The target is ThiS from Chlorobiaceae, a small sulfur carrier protein used in thiamine biosynthesis. Its site is a largely hydrophobic patch of strands and loops leading into the C-terminal tail, with polar residues around the rim. The binder is a nanobody.

Target sequence: MSTIHITLNGQKRELPSGSSVADLLKLESADSLKVAVVVNEQIVRPDDRASHLLQKSDQVEILVFAGGG

Starting nanobody: QLQLVESGGGLVQAGGSLRLSCTASGSTDLMGWFRQGPGKEREFVAYINSGGDIIYYADSVKGRFTISRDNAKNTLYLQMNSLKSEDTAVYYCAAFFRRGDREYLVWGKGTRVTVSS

In silico complex, binder last:
């Protein structure tokens, strides 16, 4: 019973409580892609992703700007 | 600095169509549309990458809206068909781009779309 809900690219997504942005990228199989990550209209840079903890009702966009990798 | 200018908003009856444009002052890696309806948070609508081969739509607009871009003109488009009252919002253009080691997210000032019944 340790989950939160966020919005990911306009859809609800359930995650374990305490998940980081880096954890989300791994769960979405996007951790090897060239992406921009925006949380609540703010960029989360690569260096900050492992330490940025997601919270309930966060609005997240994972924007792929280059495929394959 | 990169500038984004939206145009094409206006008043339209339900079931109608509008085409929004957003001209960037330079090249971008990603461009997208967001919108903010009355009393609501800004929400994602669609994005497109520089190659035009990666496109994503929010479920609420899928099948009705089409995003496209013309890289020679640095211009992003949103064709909005079958408009509904719930599409009433200020539509914001956004661009993501990289220069050197830094990443930038820039927003336009928005263009207002009002869908009347």
């Amino acid at each position: 019973m340790s989950t939160i809900h966020i919005t990911l690219n306009g859809q609800k997504r359930e995650l374990p409580s305490g998940s980081s942005v880096a954890d989300l990228l791994k769960l979405e199989s996007a951790d090897s892609l060239k992406v921009a990550v925006v949380v609540n209209e703010q960029i989360v840079r690569p260096d900050d992703r492992a330490s940025h903890l997601l919270q309930k009702s966060d609005q997240v966009e994972i924007l792929v700007f280059a495929g394959g990798g | 600095q990169l500038q984004l200018v939206e145009s094409g908003g206006g008043l339209v009856q339900a079931g109608g169509s509008l085409r929004l444009s957003c001209t960037a002052s330079g090249s971008t890696d990603l461009m997208g549309w967001f919108r903010q309806g009355p009393g609501k948070e800004r929400e994602f609508v669609a994005y497109i990458n520089s190659g035009g081969d990666i496109i994503y739509y929010a479920d609420s607009v899928k099948g009705r809206f089409t995003i496209s871009r013309d890289n020679a003109k640095n211009t992003l488009y949103l064709q909005m068909n079958s408009l509904k009252s719930e599409d009433t919002a200020v539509y914001y253009c956004a661009a993501f781009f990289r220069r050197g080691d830094r990443e930038y997210l820039v927003w336009g000032k928005g263009t207002r779309v009002t869908v009347s019944s």

Structures and outcomes here are computed, not measured: each effect reflects how a structure prediction model rates the interface. Residues are numbered sequentially along each chain, without an antibody numbering scheme. Every variant is built from and compared with the incumbent, the best design so far.

What happens with phenylalanine in place of Asn49 and leucine in place of Phe96? Predicted binding is far weaker. In the starting nanobody, Asn49 lies against the target's Phe65, while Phe96, at the start of the CDR3 loop, nestles among the target's Ala36, Ile43 and Phe65. The variant has no reliable docked position. Crowding at 49 or loss of the ring at 96 could be responsible, but the pair cannot tell us which.

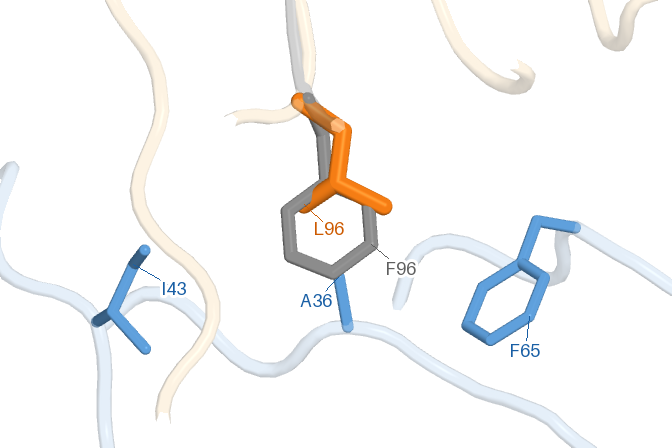
Leucine in place of Phe96, overlaid on the earlier pose, with the old side chain gray, the new one orange, and target Ala36, Ile43 and Phe65 blue. Only one of the repeated predictions is pictured each time, with dashes for its possible hydrogen bonds; the description keeps to bonds found in a majority of the models.

How about glutamine in place of Asn49 and tyrosine in place of Phe96? This variant ranks about the same, so the starting design stays. Tyrosine keeps an aromatic ring against the target's Ala36, Ile43 and Phe65, which may be why it is tolerated. Glutamine leaves target Phe65 and only grazes Val64 and Ala66, and the binder's Glu41 loses its hydrogen bond to target Gln59.

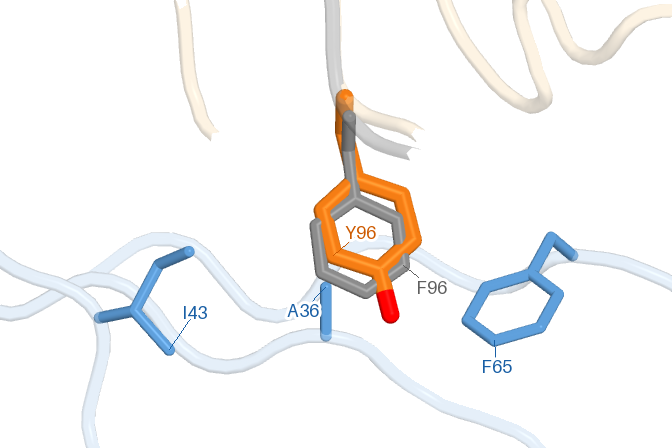
Tyrosine in place of Phe96, beside target Ala36, Ile43 and Phe65.

What comes of glutamate in place of Ile54 with phenylalanine in place of Leu105? Computed binding goes down. Ile54, in CDR2, rests on the target's Val64, and Leu105, in CDR3, covers the target's Val38 and Ile43. The variant's placement is uncertain, but a charge beside a hydrophobic residue and a rigid ring in a leucine's space are both plausible costs.

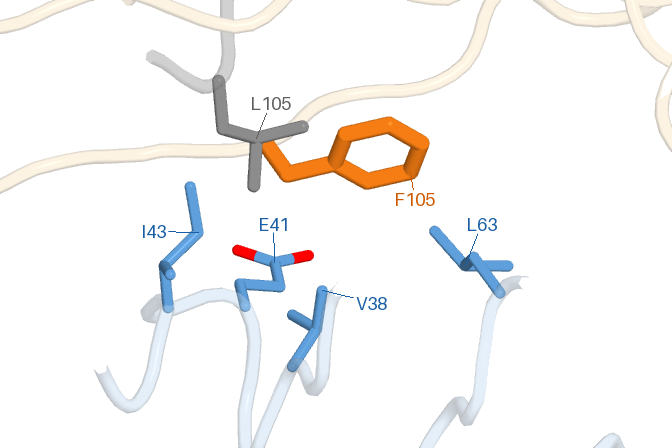
Phenylalanine in place of Leu105, with target Val38, Glu41, Ile43 and Leu63.

How does the nanobody fare with phenylalanine in place of Tyr47 and methionine in place of Phe96? It is a poorer predicted binder. Tyr47, a framework residue, leans on the target's Leu63 and hydrogen-bonds to the backbone of target Val64. Phenylalanine lacks the hydroxyl for such a bond, and methionine trades the flat ring at 96 for a flexible chain. Either could matter, and there is no dependable structure to inspect.

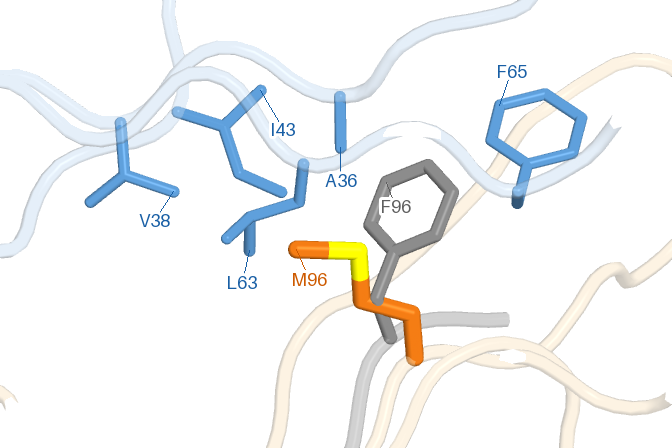
Methionine in place of Phe96, overlaid on the earlier pose among target Ala36, Val38, Ile43, Leu63 and Phe65.

What about threonine in place of Ser50 and tyrosine in place of Ile54? Predicted binding is stronger, and this variant becomes the incumbent. Position 50 has no lasting contact with the target before or after. Where Ile54 reaches only the target's Val64, tyrosine extends to Ala66 and Gly67 as well. The binder's Asp29 also meets target Phe65, and its Ala58 meets target Gly10. Broader coverage of the tail is an appealing explanation, though neither mutation is tested alone.

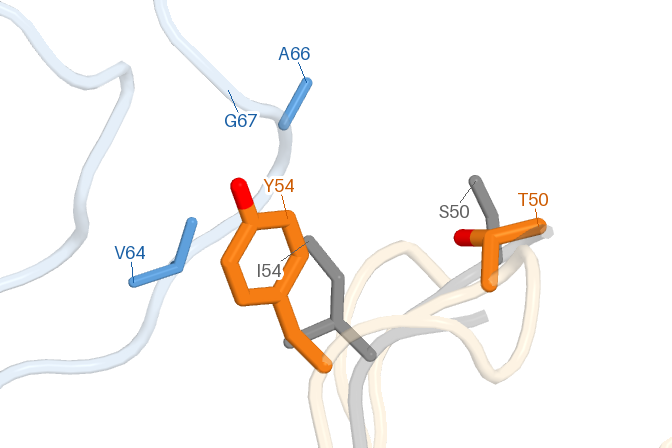
Tyrosine in place of Ile54 and threonine in place of Ser50, with target Val64, Ala66 and Gly67.

What follows from histidine in place of Tyr47 and serine in place of Tyr54? The pair is predicted to destabilize the complex severely. Together the two tyrosines span the target from Leu63 to Gly67, and without them the nanobody finds no convincing position. Histidine is shorter and more polar, and serine offers little surface, so both patches may suffer.

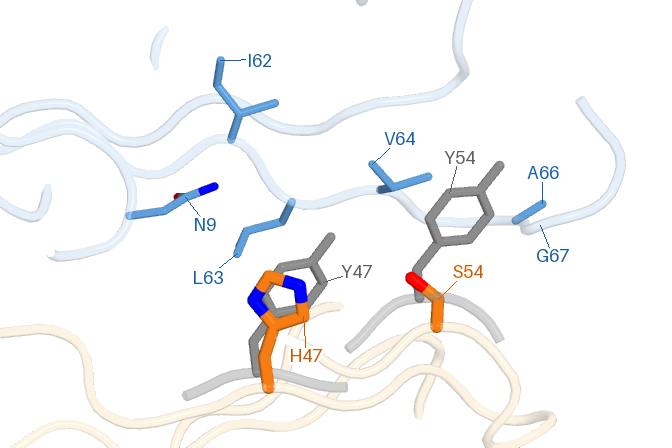
Histidine in place of Tyr47 and serine in place of Tyr54, near target Asn9, Ile62, Leu63, Val64, Ala66 and Gly67.

What does valine in place of Tyr47 do alone? It ranks far lower. The docking is unreliable, but valine has no hydroxyl to offer the backbone of target Val64 and is probably too short to cover Leu63 as the ring does. Being hydrophobic is apparently not enough here.

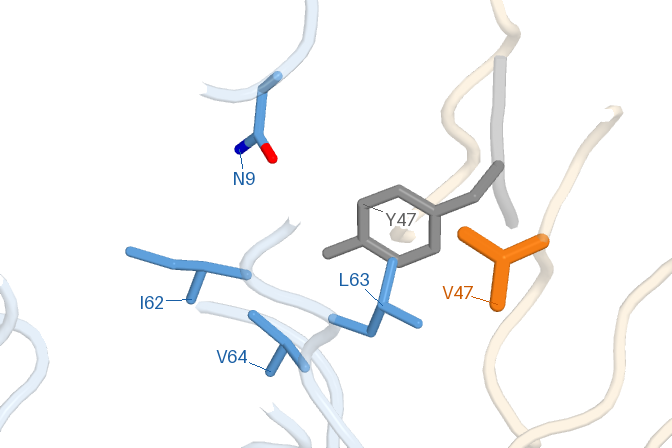
Valine in place of Tyr47, with target Asn9, Ile62, Leu63 and Val64.

And threonine in place of Tyr54, also alone? Computed binding goes down sharply. Tyrosine lies along the target's Val64, Ala66 and Gly67, whereas the threonine variant has no well-defined placement. Since isoleucine serves in the starting design, a ring does not seem essential. More likely, threonine supplies too little nonpolar surface.

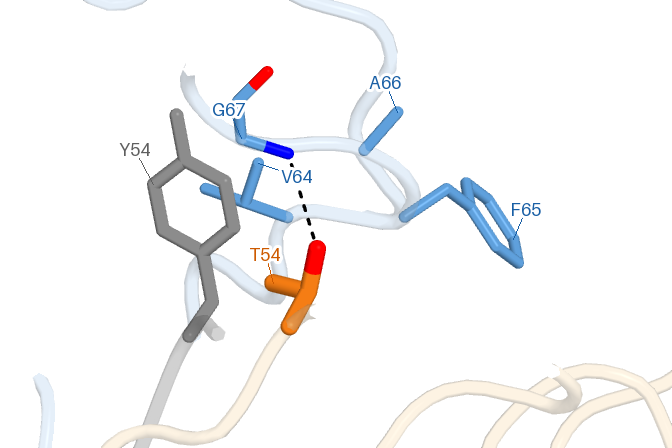
Threonine in place of Tyr54, beside target Val64, Phe65, Ala66 and Gly67.

What is the effect of valine in place of Leu30 and asparagine in place of Gly51? The result is a far better predicted binder, and both mutations are carried forward. Valine, in CDR1, touches the same target residues as leucine, Leu63 and Phe65, and neither residue at 51 makes a consistent contact. The binder's Tyr47 gains a hydrogen bond to the backbone of target Ile62, while its Glu41 and Asp59 lose theirs to target Gln59 and Gln11, respectively. The nanobody may settle a little differently, but these contacts do not explain so large a gain or assign it to either mutation.

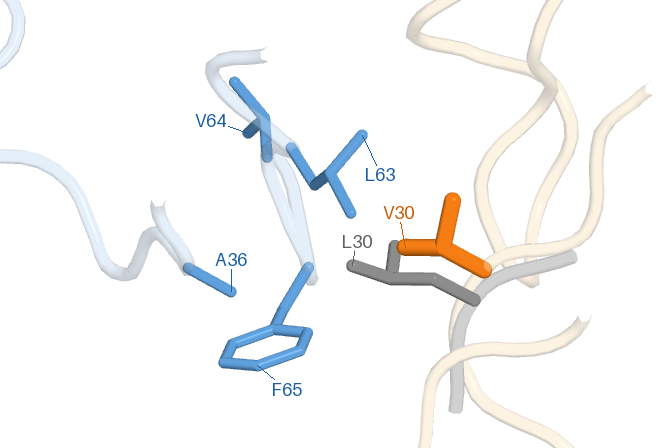
Valine in place of Leu30, with target Ala36, Leu63, Val64 and Phe65.

Where do aspartate in place of Phe96 and phenylalanine in place of Tyr104 lead? Predicted binding is much weaker. In the incumbent, Phe96 sits among the target's Ala36, Ile43, Leu63 and Phe65, while Tyr104 merely brushes Ile43. Putting a carboxylate into that hydrophobic cluster is the likelier problem, although the mutations come together and yield no trustworthy complex.

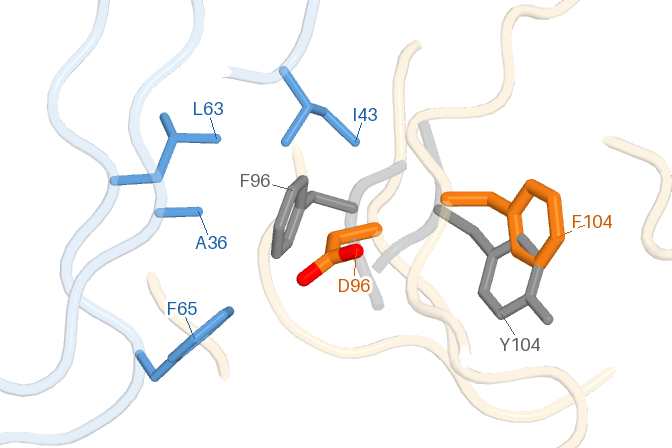
Aspartate in place of Phe96 and phenylalanine in place of Tyr104, overlaid on the earlier pose with target Ala36, Ile43, Leu63 and Phe65.

How does glutamate in place of Tyr47 combine with tyrosine in place of Phe96? The variant ranks far below the incumbent. Glutamate still touches the target's Leu63, but the hydrogen bonds to the Ile62 and Val64 backbone are gone. Tyrosine at 96 retains only target Leu63, and the binder's Asn49 loses a hydrogen bond to the backbone of target Phe65. Tyrosine at 96 is tolerated in an earlier pairing, so suspicion falls on the glutamate, though the backgrounds differ.

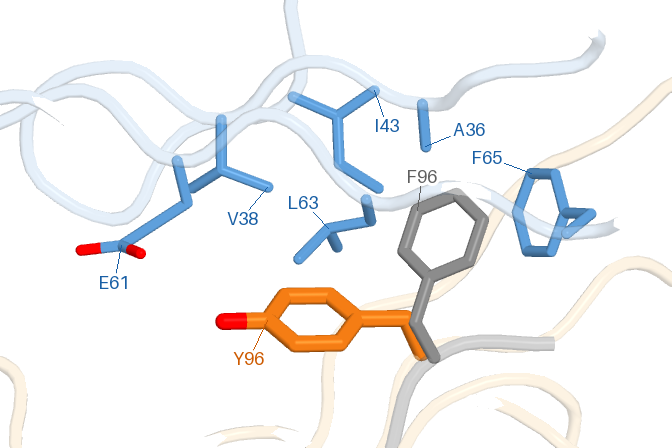
Tyrosine in place of Phe96, with target Ala36, Val38, Ile43, Glu61, Leu63 and Phe65.

What happens with serine in place of Tyr56? This mutation is predicted to stabilize the complex, and it joins the incumbent. Tyr56, just beyond CDR2, presses against the target's Asn9, which serine hardly reaches. The hydrogen bond from binder Tyr47 to target Ile62 also disappears. Lost contacts do not account for an improvement, but perhaps a small polar side chain suits this rim more comfortably than a bulky ring.

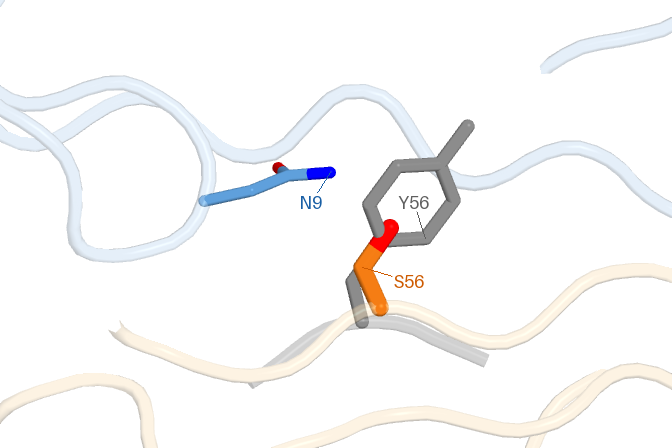
Serine in place of Tyr56, next to target Asn9.

What does aspartate in place of Gly100 bring? Computed binding is essentially unchanged, and the glycine stays. Neither residue holds a contact with the target, so this part of CDR3 probably has room for a charge without gaining anything from it.

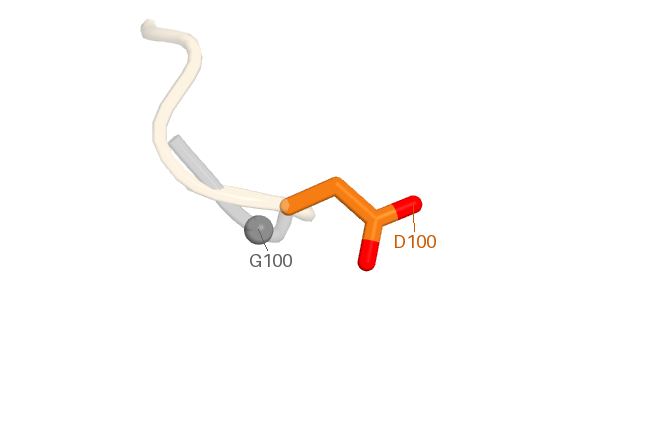
Aspartate in place of Gly100, with no target residue near enough to be drawn.

What is the result of valine in place of Phe96? The nanobody becomes a far poorer predicted binder, and this time the mutation stands alone. Phenylalanine bridges the target's Ala36, Ile43 and Phe65, while the valine variant cannot be placed with any certainty. Valine is hydrophobic too, but its short, branched side chain probably cannot span the space that the ring fills.

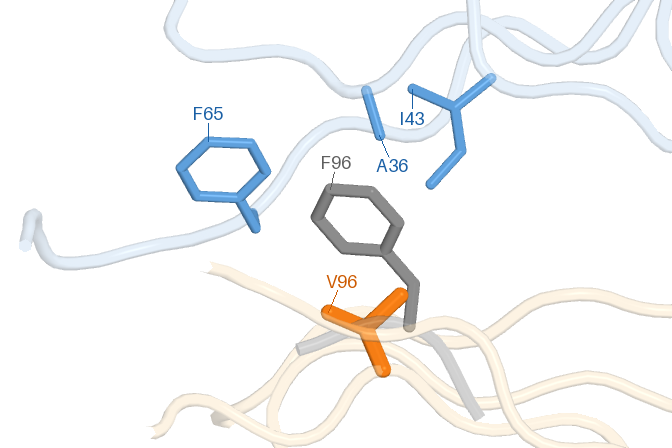
Valine in place of Phe96, overlaid on the earlier pose with target Ala36, Ile43 and Phe65.

How about tyrosine in place of Asn51? It ranks about level with the incumbent and is not kept. Asparagine just skims the target's Ala66, and tyrosine finds no regular partner. A larger side chain seems to add little when it does not engage the target.

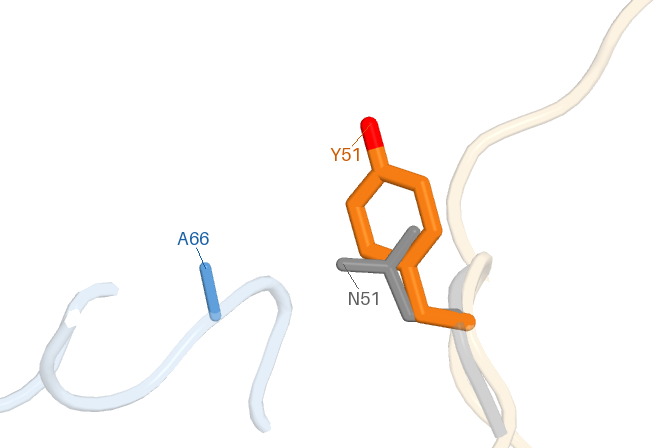
Tyrosine in place of Asn51, with target Ala66.

What do valine in place of Tyr47 and phenylalanine in place of Leu105 do together? Computed binding goes down steeply. Valine scarcely reaches the target's Leu63 and gives up the hydrogen bond to the Val64 backbone. Phenylalanine keeps target Val38 and Ile43 and adds Leu63. Elsewhere, the binder's Asp59 trades a backbone hydrogen bond with target Gly10 for a hydrogen bond to target Gln11, and binder Glu103 leaves target Ile43. Valine at 47 is very costly alone, so it could explain the drop, and the ring at 105 does not make up for it.

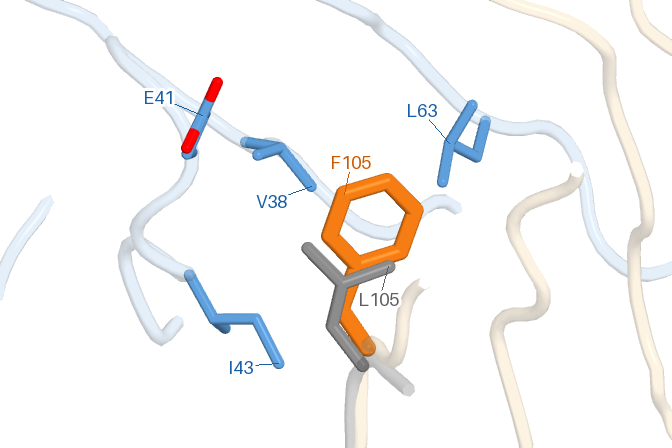
Phenylalanine in place of Leu105, beside target Val38, Glu41, Ile43 and Leu63.

What comes of leucine in place of Phe96 with lysine in place of Arg98? Predicted binding is far weaker. Of phenylalanine's partners on the target, Ala36, Ile43 and Phe65, leucine keeps only a light touch on Ile43. Arg98 lies against target Phe65, but lysine makes no lasting contact. Both CDR3 positions thus let go of Phe65, which may explain the loss, though their shares cannot be separated.

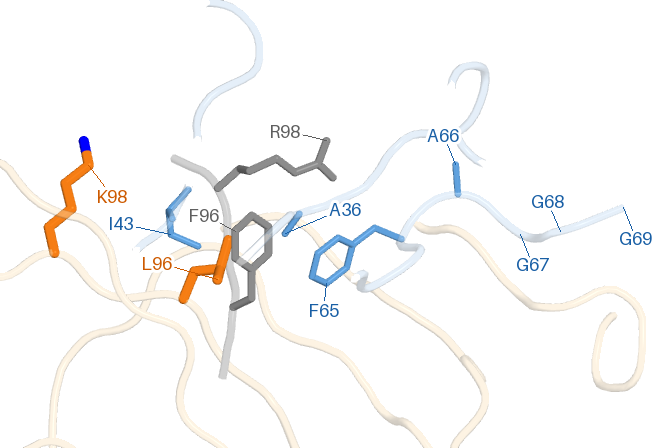
Leucine in place of Phe96 and lysine in place of Arg98, with target Ala36, Ile43 and the tail from Phe65 to Gly69.

The best design overall has valine in place of Leu30, threonine in place of Ser50, asparagine in place of Gly51, tyrosine in place of Ile54 and serine in place of Tyr56. It ranks far higher than the starting nanobody, and its interface is predicted with confidence.

Final nanobody: QLQLVESGGGLVQAGGSLRLSCTASGSTDVMGWFRQGPGKEREFVAYINTNGDYISYADSVKGRFTISRDNAKNTLYLQMNSLKSEDTAVYYCAAFFRRGDREYLVWGKGTRVTVSS

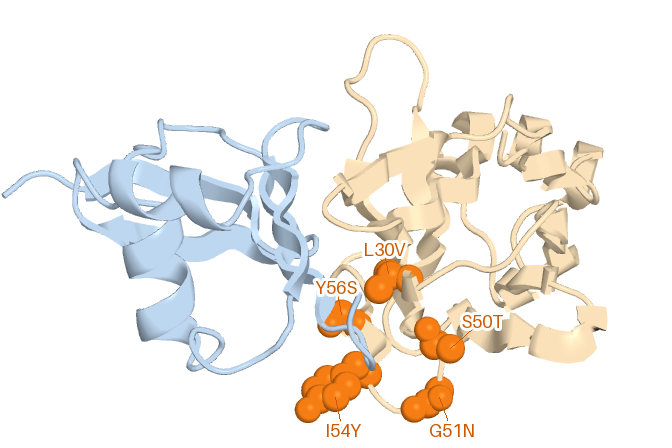
The whole final complex, with the target pale blue, the binder pale orange, and side chains that differ from the start as orange spheres.

So what does this target want from a binder? The predictions favor two aromatic anchors on its hydrophobic patch. Tyrosine at binder position 47 covers target Leu63 and hydrogen-bonds to the Val64 backbone, and every variant that replaces it ranks lower. Phenylalanine at 96 fills the space among target Ala36, Ile43 and Phe65, with tyrosine the only substitute tolerated, and only in one pairing. Position 54 favors a sizeable, largely nonpolar side chain on target Val64.

Around these, the best design sets Val30 on target Leu63 and Phe65, Arg98 on target Phe65, and Leu105 on target Val38 and Ile43, although none of the three is tested alone. At the rim, the predictions prefer serine to tyrosine at 56, while tyrosine at 51 or aspartate at 100 makes little difference. They argue against shrinking the side chains at 47, 54 and 96 and, on the evidence of paired mutations, against putting a negative charge at any of them.